Client: The target is a GYD domain-containing protein, possibly just one domain of it.
Target sequence: MATYVMLTNLTDEGRKTVKANPKRLKEVNKEVEAMGVKILAQYALLGPYDFINILEAPDNKTITKVALELGSRGTLQTMTMAAMPVDELSE
The starting binder is a nanobody, with residues numbered straight along the chain: QVQLQESGGGLVMTGGSLRLSCAVSGRTFSISALAWFRQAPGKEREFVSGMGLLTGFTYSADSVKDRFTISRDKTKNTVYLQMNSLKPEDTAVYYCAAIDKSRLGFMGSSDIYDYWGQGTQVTVSS
Nothing discussed here has been made or tested in a lab; the structures and the binding effects are all computed predictions.

Client: The first mutation is in CDR2, the second binding loop. What is the expected binding outcome of Y59N?

Consultant: Probably diminished binding, so the starting design stays the running best. The mutation trades a large aromatic side chain for a small polar one. Neither version is placed reliably against the target, so there are no trustworthy contacts to explain the predicted loss.

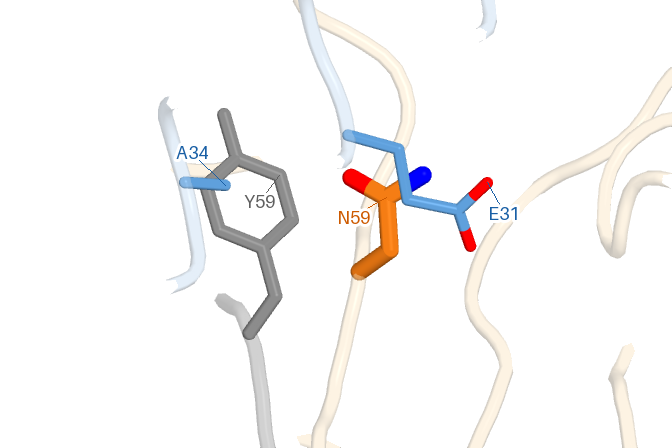
Close-up of Y59N, with the old side chain in gray, the new one in orange, and target residues E31 and A34 in blue. The close-ups each come from a single predicted structure, whose polar contacts are dashed; the text goes by what most predictions agree on, which may be fewer bonds.

Client: State how the Y59A + D111I double mutant alters the interaction between the binder and the target. The first mutation is in CDR2, the second in CDR3.

Consultant: The interaction is predicted to be diminished, and the running best is still the starting design. Y59A cuts an aromatic side chain down to a methyl group, while D111I replaces a negative charge with a greasy branched chain. The modelled pose is unreliable before and after, so the contacts don't say why, and the loss can't be assigned to either mutation.

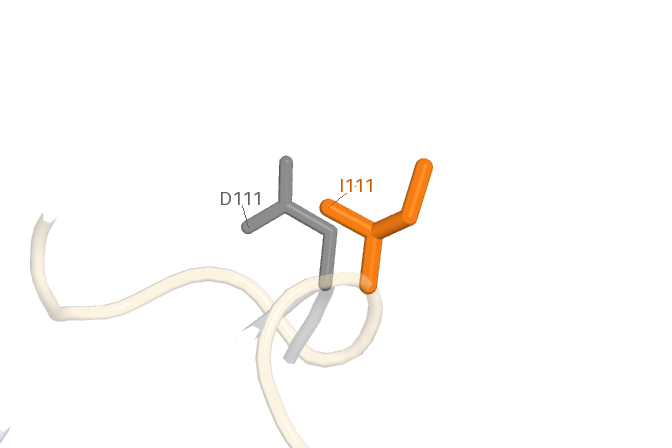
Close-up of D111I, with the old binder laid onto the new pose and no target residue close enough to be drawn.

Client: What happens to binding if we go with S32Q + G52Q + D111E + I112D? That is one mutation in CDR1, one in CDR2 and two in CDR3.

Consultant: Binding is expected to get weaker, and the starting design is kept. Two small residues become longer polar ones, D111E lengthens an acid without changing its charge, and I112D puts a charge where there was a greasy side chain. Any of these could matter, but with four changes at once and no dependable pose on either side, none can be singled out.

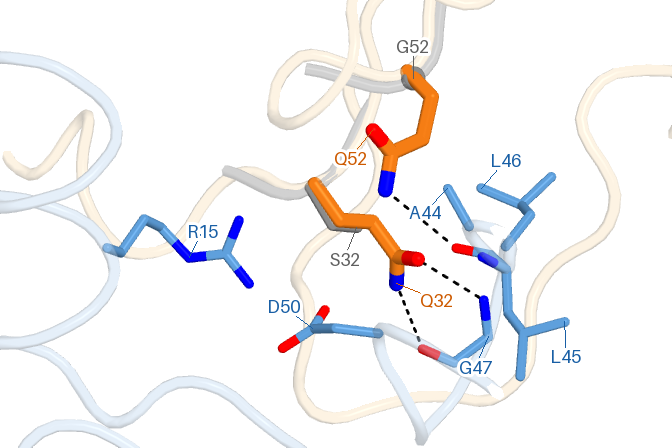
Close-up of S32Q and G52Q, with the old binder laid onto the new pose, near target residues R15, A44, L45, L46, G47 and D50.

Client: Would ordering F57L + I99Q + R103Y + F106D give me a better binder than I have now? F57 is in CDR2 and the other three are in CDR3.

Consultant: No, a worse binder, according to the prediction, so the starting design remains the running best. The mutant gives up two aromatic rings, at 57 and 106, along with a greasy side chain at 99 and a positive charge at 103. That is a big shift in the loops' character, but the interface is still not modelled with confidence, and the four effects can't be separated.

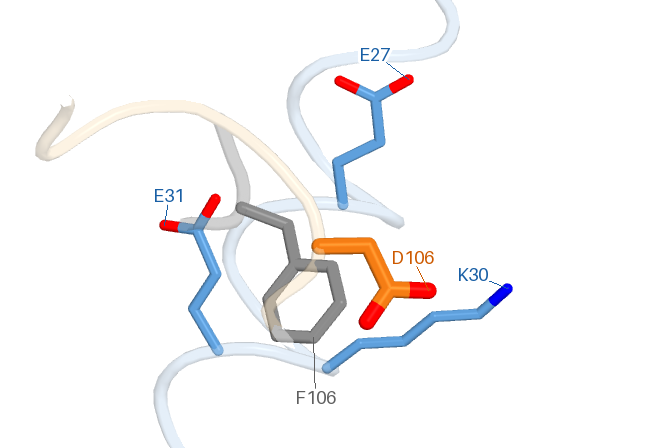
Close-up of F106D beside target residues E27, K30 and E31.

Client: What is the expected binding outcome of L54V, in CDR2?

Consultant: Probably improved binding, and this mutant becomes the running best. L54 has no reliably placed contact in the starting design. V54, slightly smaller and still greasy, is modelled resting against S72 of the target. One modest contact hardly accounts for the gain by itself. What also changes is that the complex now has a pose clear enough to read, so later mutations can be judged against real contacts.

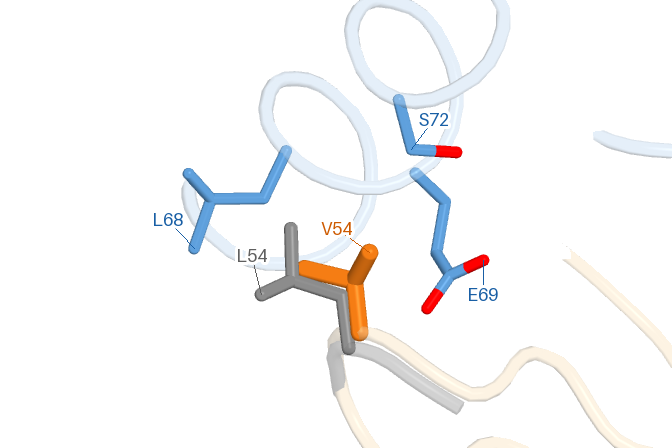
Close-up of L54V beside target residues L68, E69 and S72.

Client: State how the L104V substitution in CDR3 alters the interaction between the binder and the target.

Consultant: The interaction is predicted to be greatly diminished, so the running best keeps L104. In that design L104 sits among T17, R24, V28, T75 and L76 of the target, a largely greasy setting made by several parts of the chain. With V104, no dependable pose remains. Valine is just as greasy but shorter, so the likely reason is that it fills this spot less well.

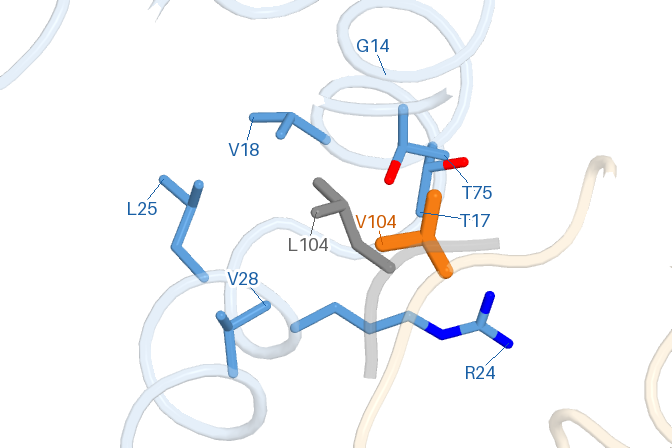
Close-up of L104V, with the variant laid onto the earlier design's pose, near target residues G14, T17, V18, R24, L25, V28 and T75.

Client: What happens to binding if we go with L104P + S109T, both in CDR3?

Consultant: It gets much weaker in the prediction, and the running best is unchanged. L104 has the same broad set of target contacts as before, while S109 only grazes E27. In the mutant neither position is reliably placed. Proline is more compact than leucine and stiffens the backbone, so it could plausibly upset the loop as well as the packing. S109T is the gentler change, but the pair is tested only together, so its share is unknown.

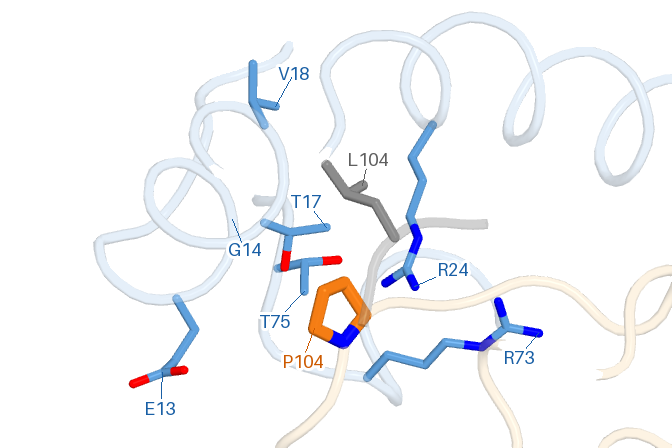
Close-up of L104P, with the variant laid onto the earlier design's pose, near target residues E13, G14, T17, V18, R24, R73 and T75.

Client: Would ordering Y59N give me a better binder than I have now, with V54 in place?

Consultant: No, a much worse binder, as far as the prediction goes, and Y59 stays in the running best. Here Y59 does have a job: it lies against A34 of the target. N59 has no dependable contact, and the pose as a whole is lost. A likely reason is that the small polar side chain can't replace the tyrosine's broad surface against an alanine.

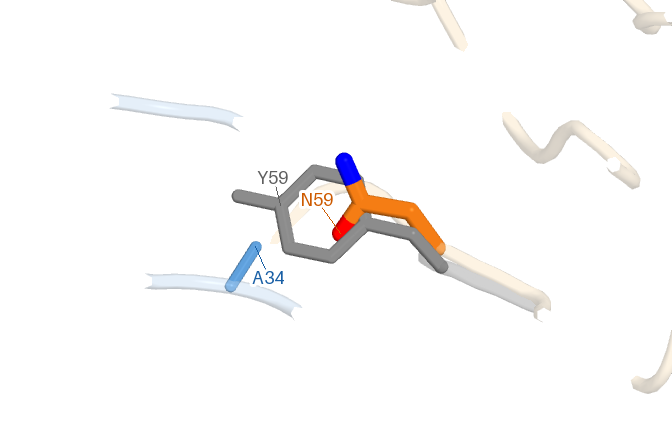
Close-up of Y59N beside target residue A34.

Client: What is the expected binding outcome of Y59F + I112N? One is in CDR2, the other in CDR3.

Consultant: Probably much diminished binding, so neither mutation is carried forward. In the running best, Y59 lies against A34 and I112 against R24 of the target; in the mutant both contacts disappear along with the confident pose. Y59F keeps the ring and removes only the hydroxyl, whereas I112N swaps a greasy side chain for a polar one. I112N looks the more drastic change, but the prediction doesn't isolate it.

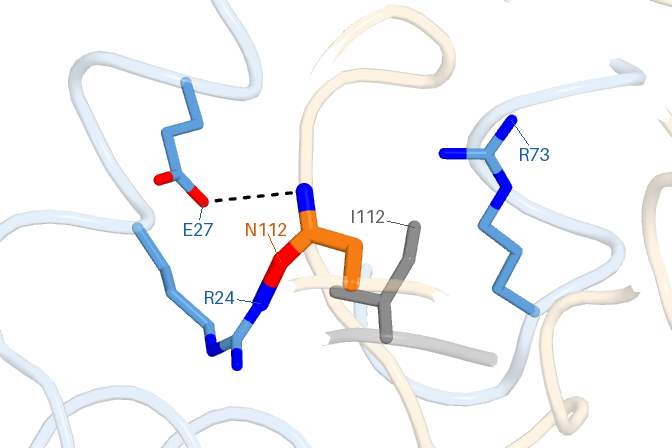
Close-up of I112N beside target residues R24, E27 and R73.

Client: State how S32A + F57Y + S102G + S110R alters the interaction between the binder and the target. That covers CDR1, CDR2 and two positions in CDR3.

Consultant: The interaction is predicted to be enhanced, and all four mutations enter the running best. A32 brushes S72 and R73 of the target just as S32 does. Y57 keeps the contact with M35 but not the one with A34. R110, like S110, has no steady target contact. The clearest change is at 102: S102 touches E13, while G102 makes hydrogen bonds through its backbone to T17 and R73. Glycine's lack of a side chain may let the loop come close enough for that, though the gain belongs to the group and not to G102 alone.

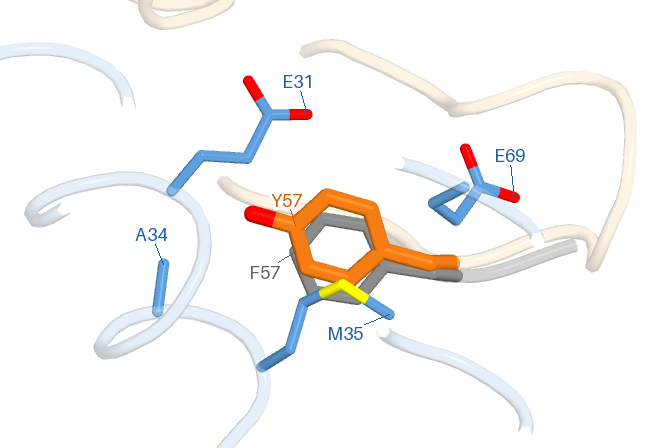
Close-up of F57Y beside target residues E31, A34, M35 and E69.

Client: What happens to binding if we go with L53R + T55V, both in CDR2?

Consultant: Binding is expected to get weaker, and L53 and T55 are retained. L53 only skims E69 of the target, and R53 settles on nothing. T55 does more, touching K65, L68 and E69 and hydrogen bonding to E69 through both its side chain and its backbone. V55 keeps the packing but loses both hydrogen bonds. Valine has no hydroxyl, which fits the loss of the side-chain bond. D111 also drops a backbone hydrogen bond to R24, and the two mutations aren't tested apart.

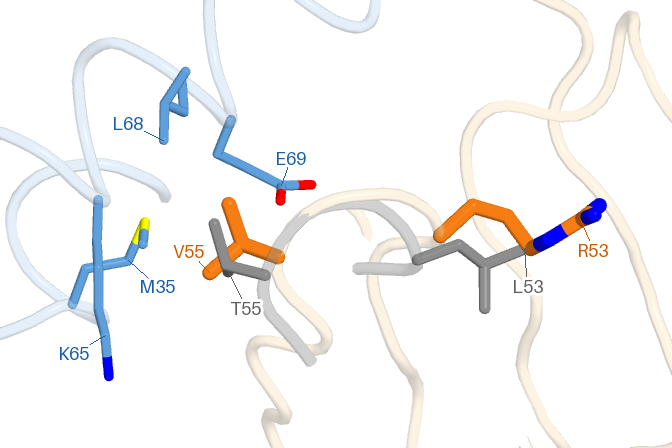
Close-up of T55V and L53R beside target residues M35, K65, L68 and E69.

Client: Would ordering V54L + S109E give me a better binder than I have now? The first is in CDR2, the second in CDR3.

Consultant: No, an equivalent binder by prediction, so the running best stays as it is. L54 still touches S72 of the target and adds L68. S109 hydrogen bonds to E27; E109 instead brings a negative charge near that acid, but also forms a salt bridge with K30. Backbone hydrogen bonds from G102 to T17 and from D111 to R24 are lost. A fair inference is that gains and losses roughly cancel.

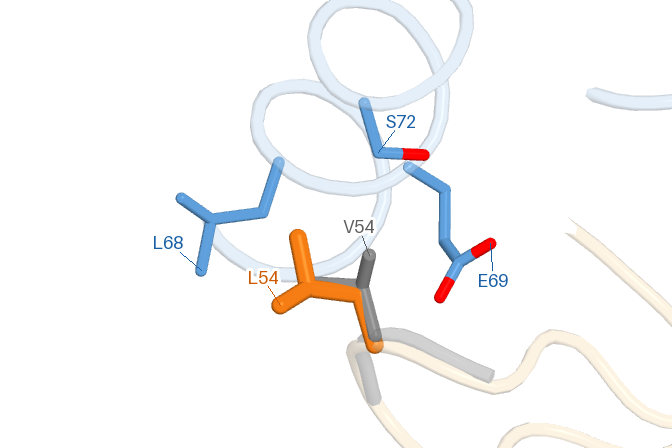
Close-up of V54L beside target residues L68, E69 and S72.

Client: What is the expected binding outcome of I99M + D100S, side by side in CDR3?

Consultant: Probably improved binding, and both mutations join the running best. The contacts say little about why. Neither I99 nor D100 has a steady target contact; M99 only brushes R73, and S100 still touches nothing. The benefit may come from how the loop holds itself, but that is a guess, and the two mutations can't be credited separately.

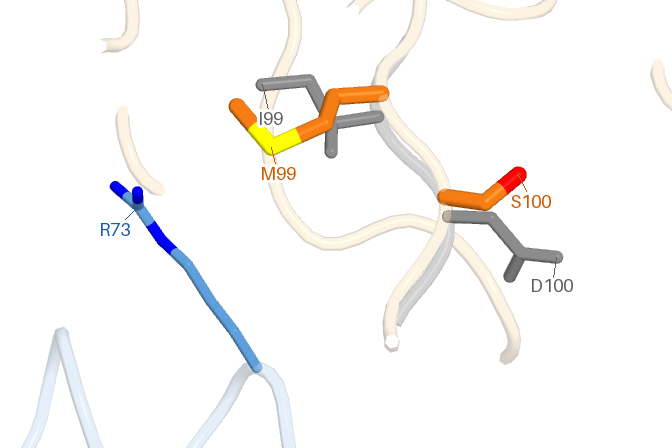
Close-up of I99M and D100S beside target residue R73.

Client: State how Y59N alters the interaction when it is made on this latest running best.

Consultant: The interaction is predicted to be enhanced this time, and N59 is carried forward. Y59 still lies against A34 of the target, but N59 now has a dependable place, hydrogen bonding to E31. A polar side chain suits an acidic neighbor. A32 also settles against R73, while D111 loses a salt bridge with K23. The same mutation is predicted to hurt in both earlier backgrounds, so its value seems to depend on the mutations gathered since, though which of them matter isn't shown.

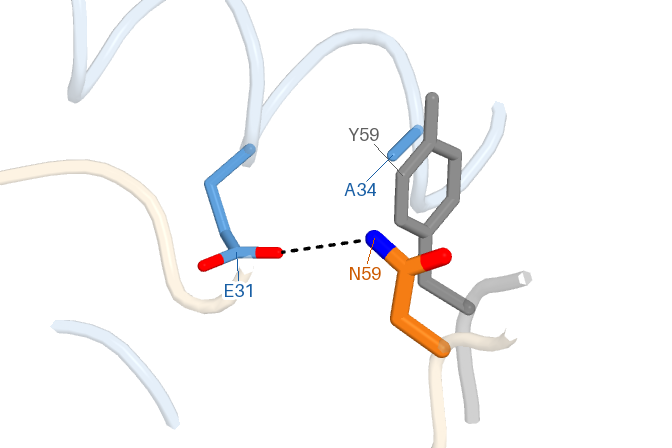
Close-up of Y59N beside target residues E31 and A34.

Client: What happens to binding if we go with L104S in CDR3?

Consultant: It gets much weaker in the prediction, and L104 stays. L104 packs against T17, R24, L25, V28 and T75 of the target, and its backbone hydrogen bonds to R24. S104 keeps that bond and the contacts with T17 and T75, but loses the packing on R24, L25 and V28. New bonds appear from F106 to E27 and from D111 to R24, while N59 loses its bond to E31 and G102 its bond to T17. The simplest inference is that serine is too small and polar for this greasy spot.

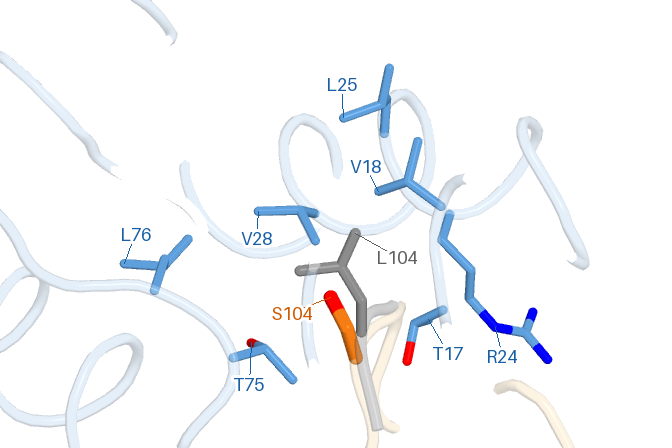
Close-up of L104S beside target residues T17, V18, R24, L25, V28, T75 and L76.

Client: Would ordering F106L, also in CDR3, give me a better binder than I have now?

Consultant: No, a much worse binder, by the prediction, so F106 is kept. The contact list alone wouldn't suggest it: L106 touches the same target residues as F106, namely E27, K30 and E31, and even gains a backbone hydrogen bond to E27. D111 also gains a salt bridge with R24, while L104 loses its contact with L25. What leucine lacks is the flat aromatic ring, which may be what counts here, but that is only an inference.

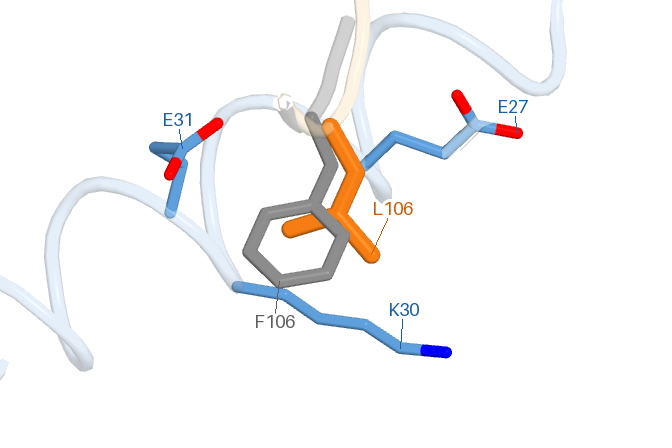
Close-up of F106L beside target residues E27, K30 and E31.

Client: What is the expected binding outcome of L53Y in CDR2?

Consultant: Probably unchanged binding, so the running best keeps L53. Neither L53 nor Y53 has a steady contact with the target, which fits a neutral result. K101 does come to rest on R73 and I112 on R24, but these extra contacts bring no predicted gain.

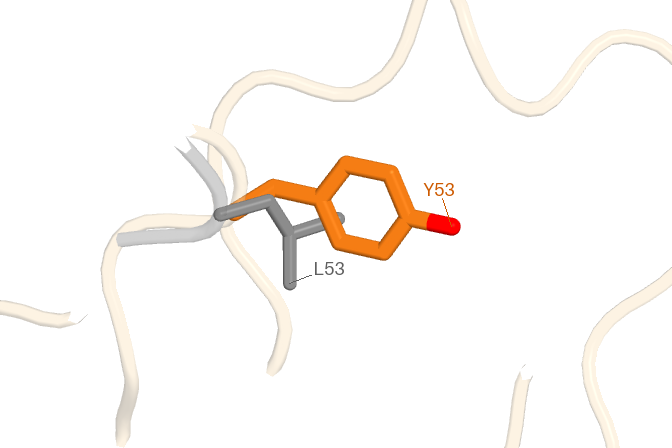
Close-up of L53Y, with no target residue close enough to be drawn.

Client: Which design is the overall best, then, and how does it compare with the start?

Consultant: It is the mutant that brought in N59. It carries S32A, L54V, F57Y, Y59N, I99M, D100S, S102G and S110R, and is predicted to bind far better than the starting design, with an interface modelled at moderate confidence.
Final sequence: QVQLQESGGGLVMTGGSLRLSCAVSGRTFSIAALAWFRQAPGKEREFVSGMGLVTGYTNSADSVKDRFTISRDKTKNTVYLQMNSLKPEDTAVYYCAAMSKGRLGFMGSRDIYDYWGQGTQVTVSS

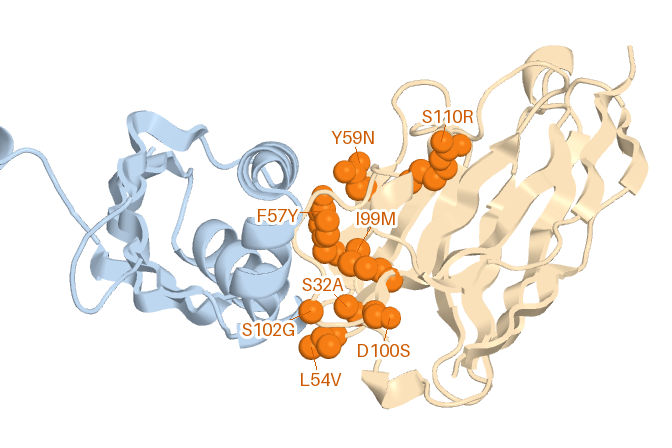
The whole final complex, with the target in pale blue, the binder in pale orange, and the side chains that differ from the start as orange spheres.

Client: What does this target want from a binder?

Consultant: The predictions favor a greasy anchor in CDR3 first of all. Position 104 wants leucine: valine and serine are each predicted to be much worse, and so is proline, though that was paired with S109T. Its pocket is lined by the target's T17, R24, L25, V28 and T75. Position 106 wants phenylalanine, lying over E27, K30 and E31. Leucine there is much worse in the prediction, and aspartate appears only within a weaker foursome.

Around those anchors, the target shows acids that welcome hydrogen bonds. In the final model, T55 bonds to E69, Y57 and N59 to E31, and S109 to E27. A small polar residue with a hydroxyl looks right at 55, though T55V was tried only alongside L53R. Tyrosine at 57 came in with three other mutations, so its own worth is unproven. Asparagine at 59 is favored only in the later background; before that, tyrosine is the better choice. At 109, glutamate is tolerated when paired with V54L, probably because K30 offsets the nearby acid.

Glycine at 102 lets the backbone bond to T17 and R73, again with shared credit. A compact greasy residue suits 54, where valine helps and leucine, tried with S109E, does no harm. Position 53 has little say: tyrosine is neutral, and arginine is seen only in a weaker pair.

What to avoid, on these predictions, is shrinking or stiffening position 104, giving up the ring at 106, or assuming that a mutation that fails in one background will fail in the next.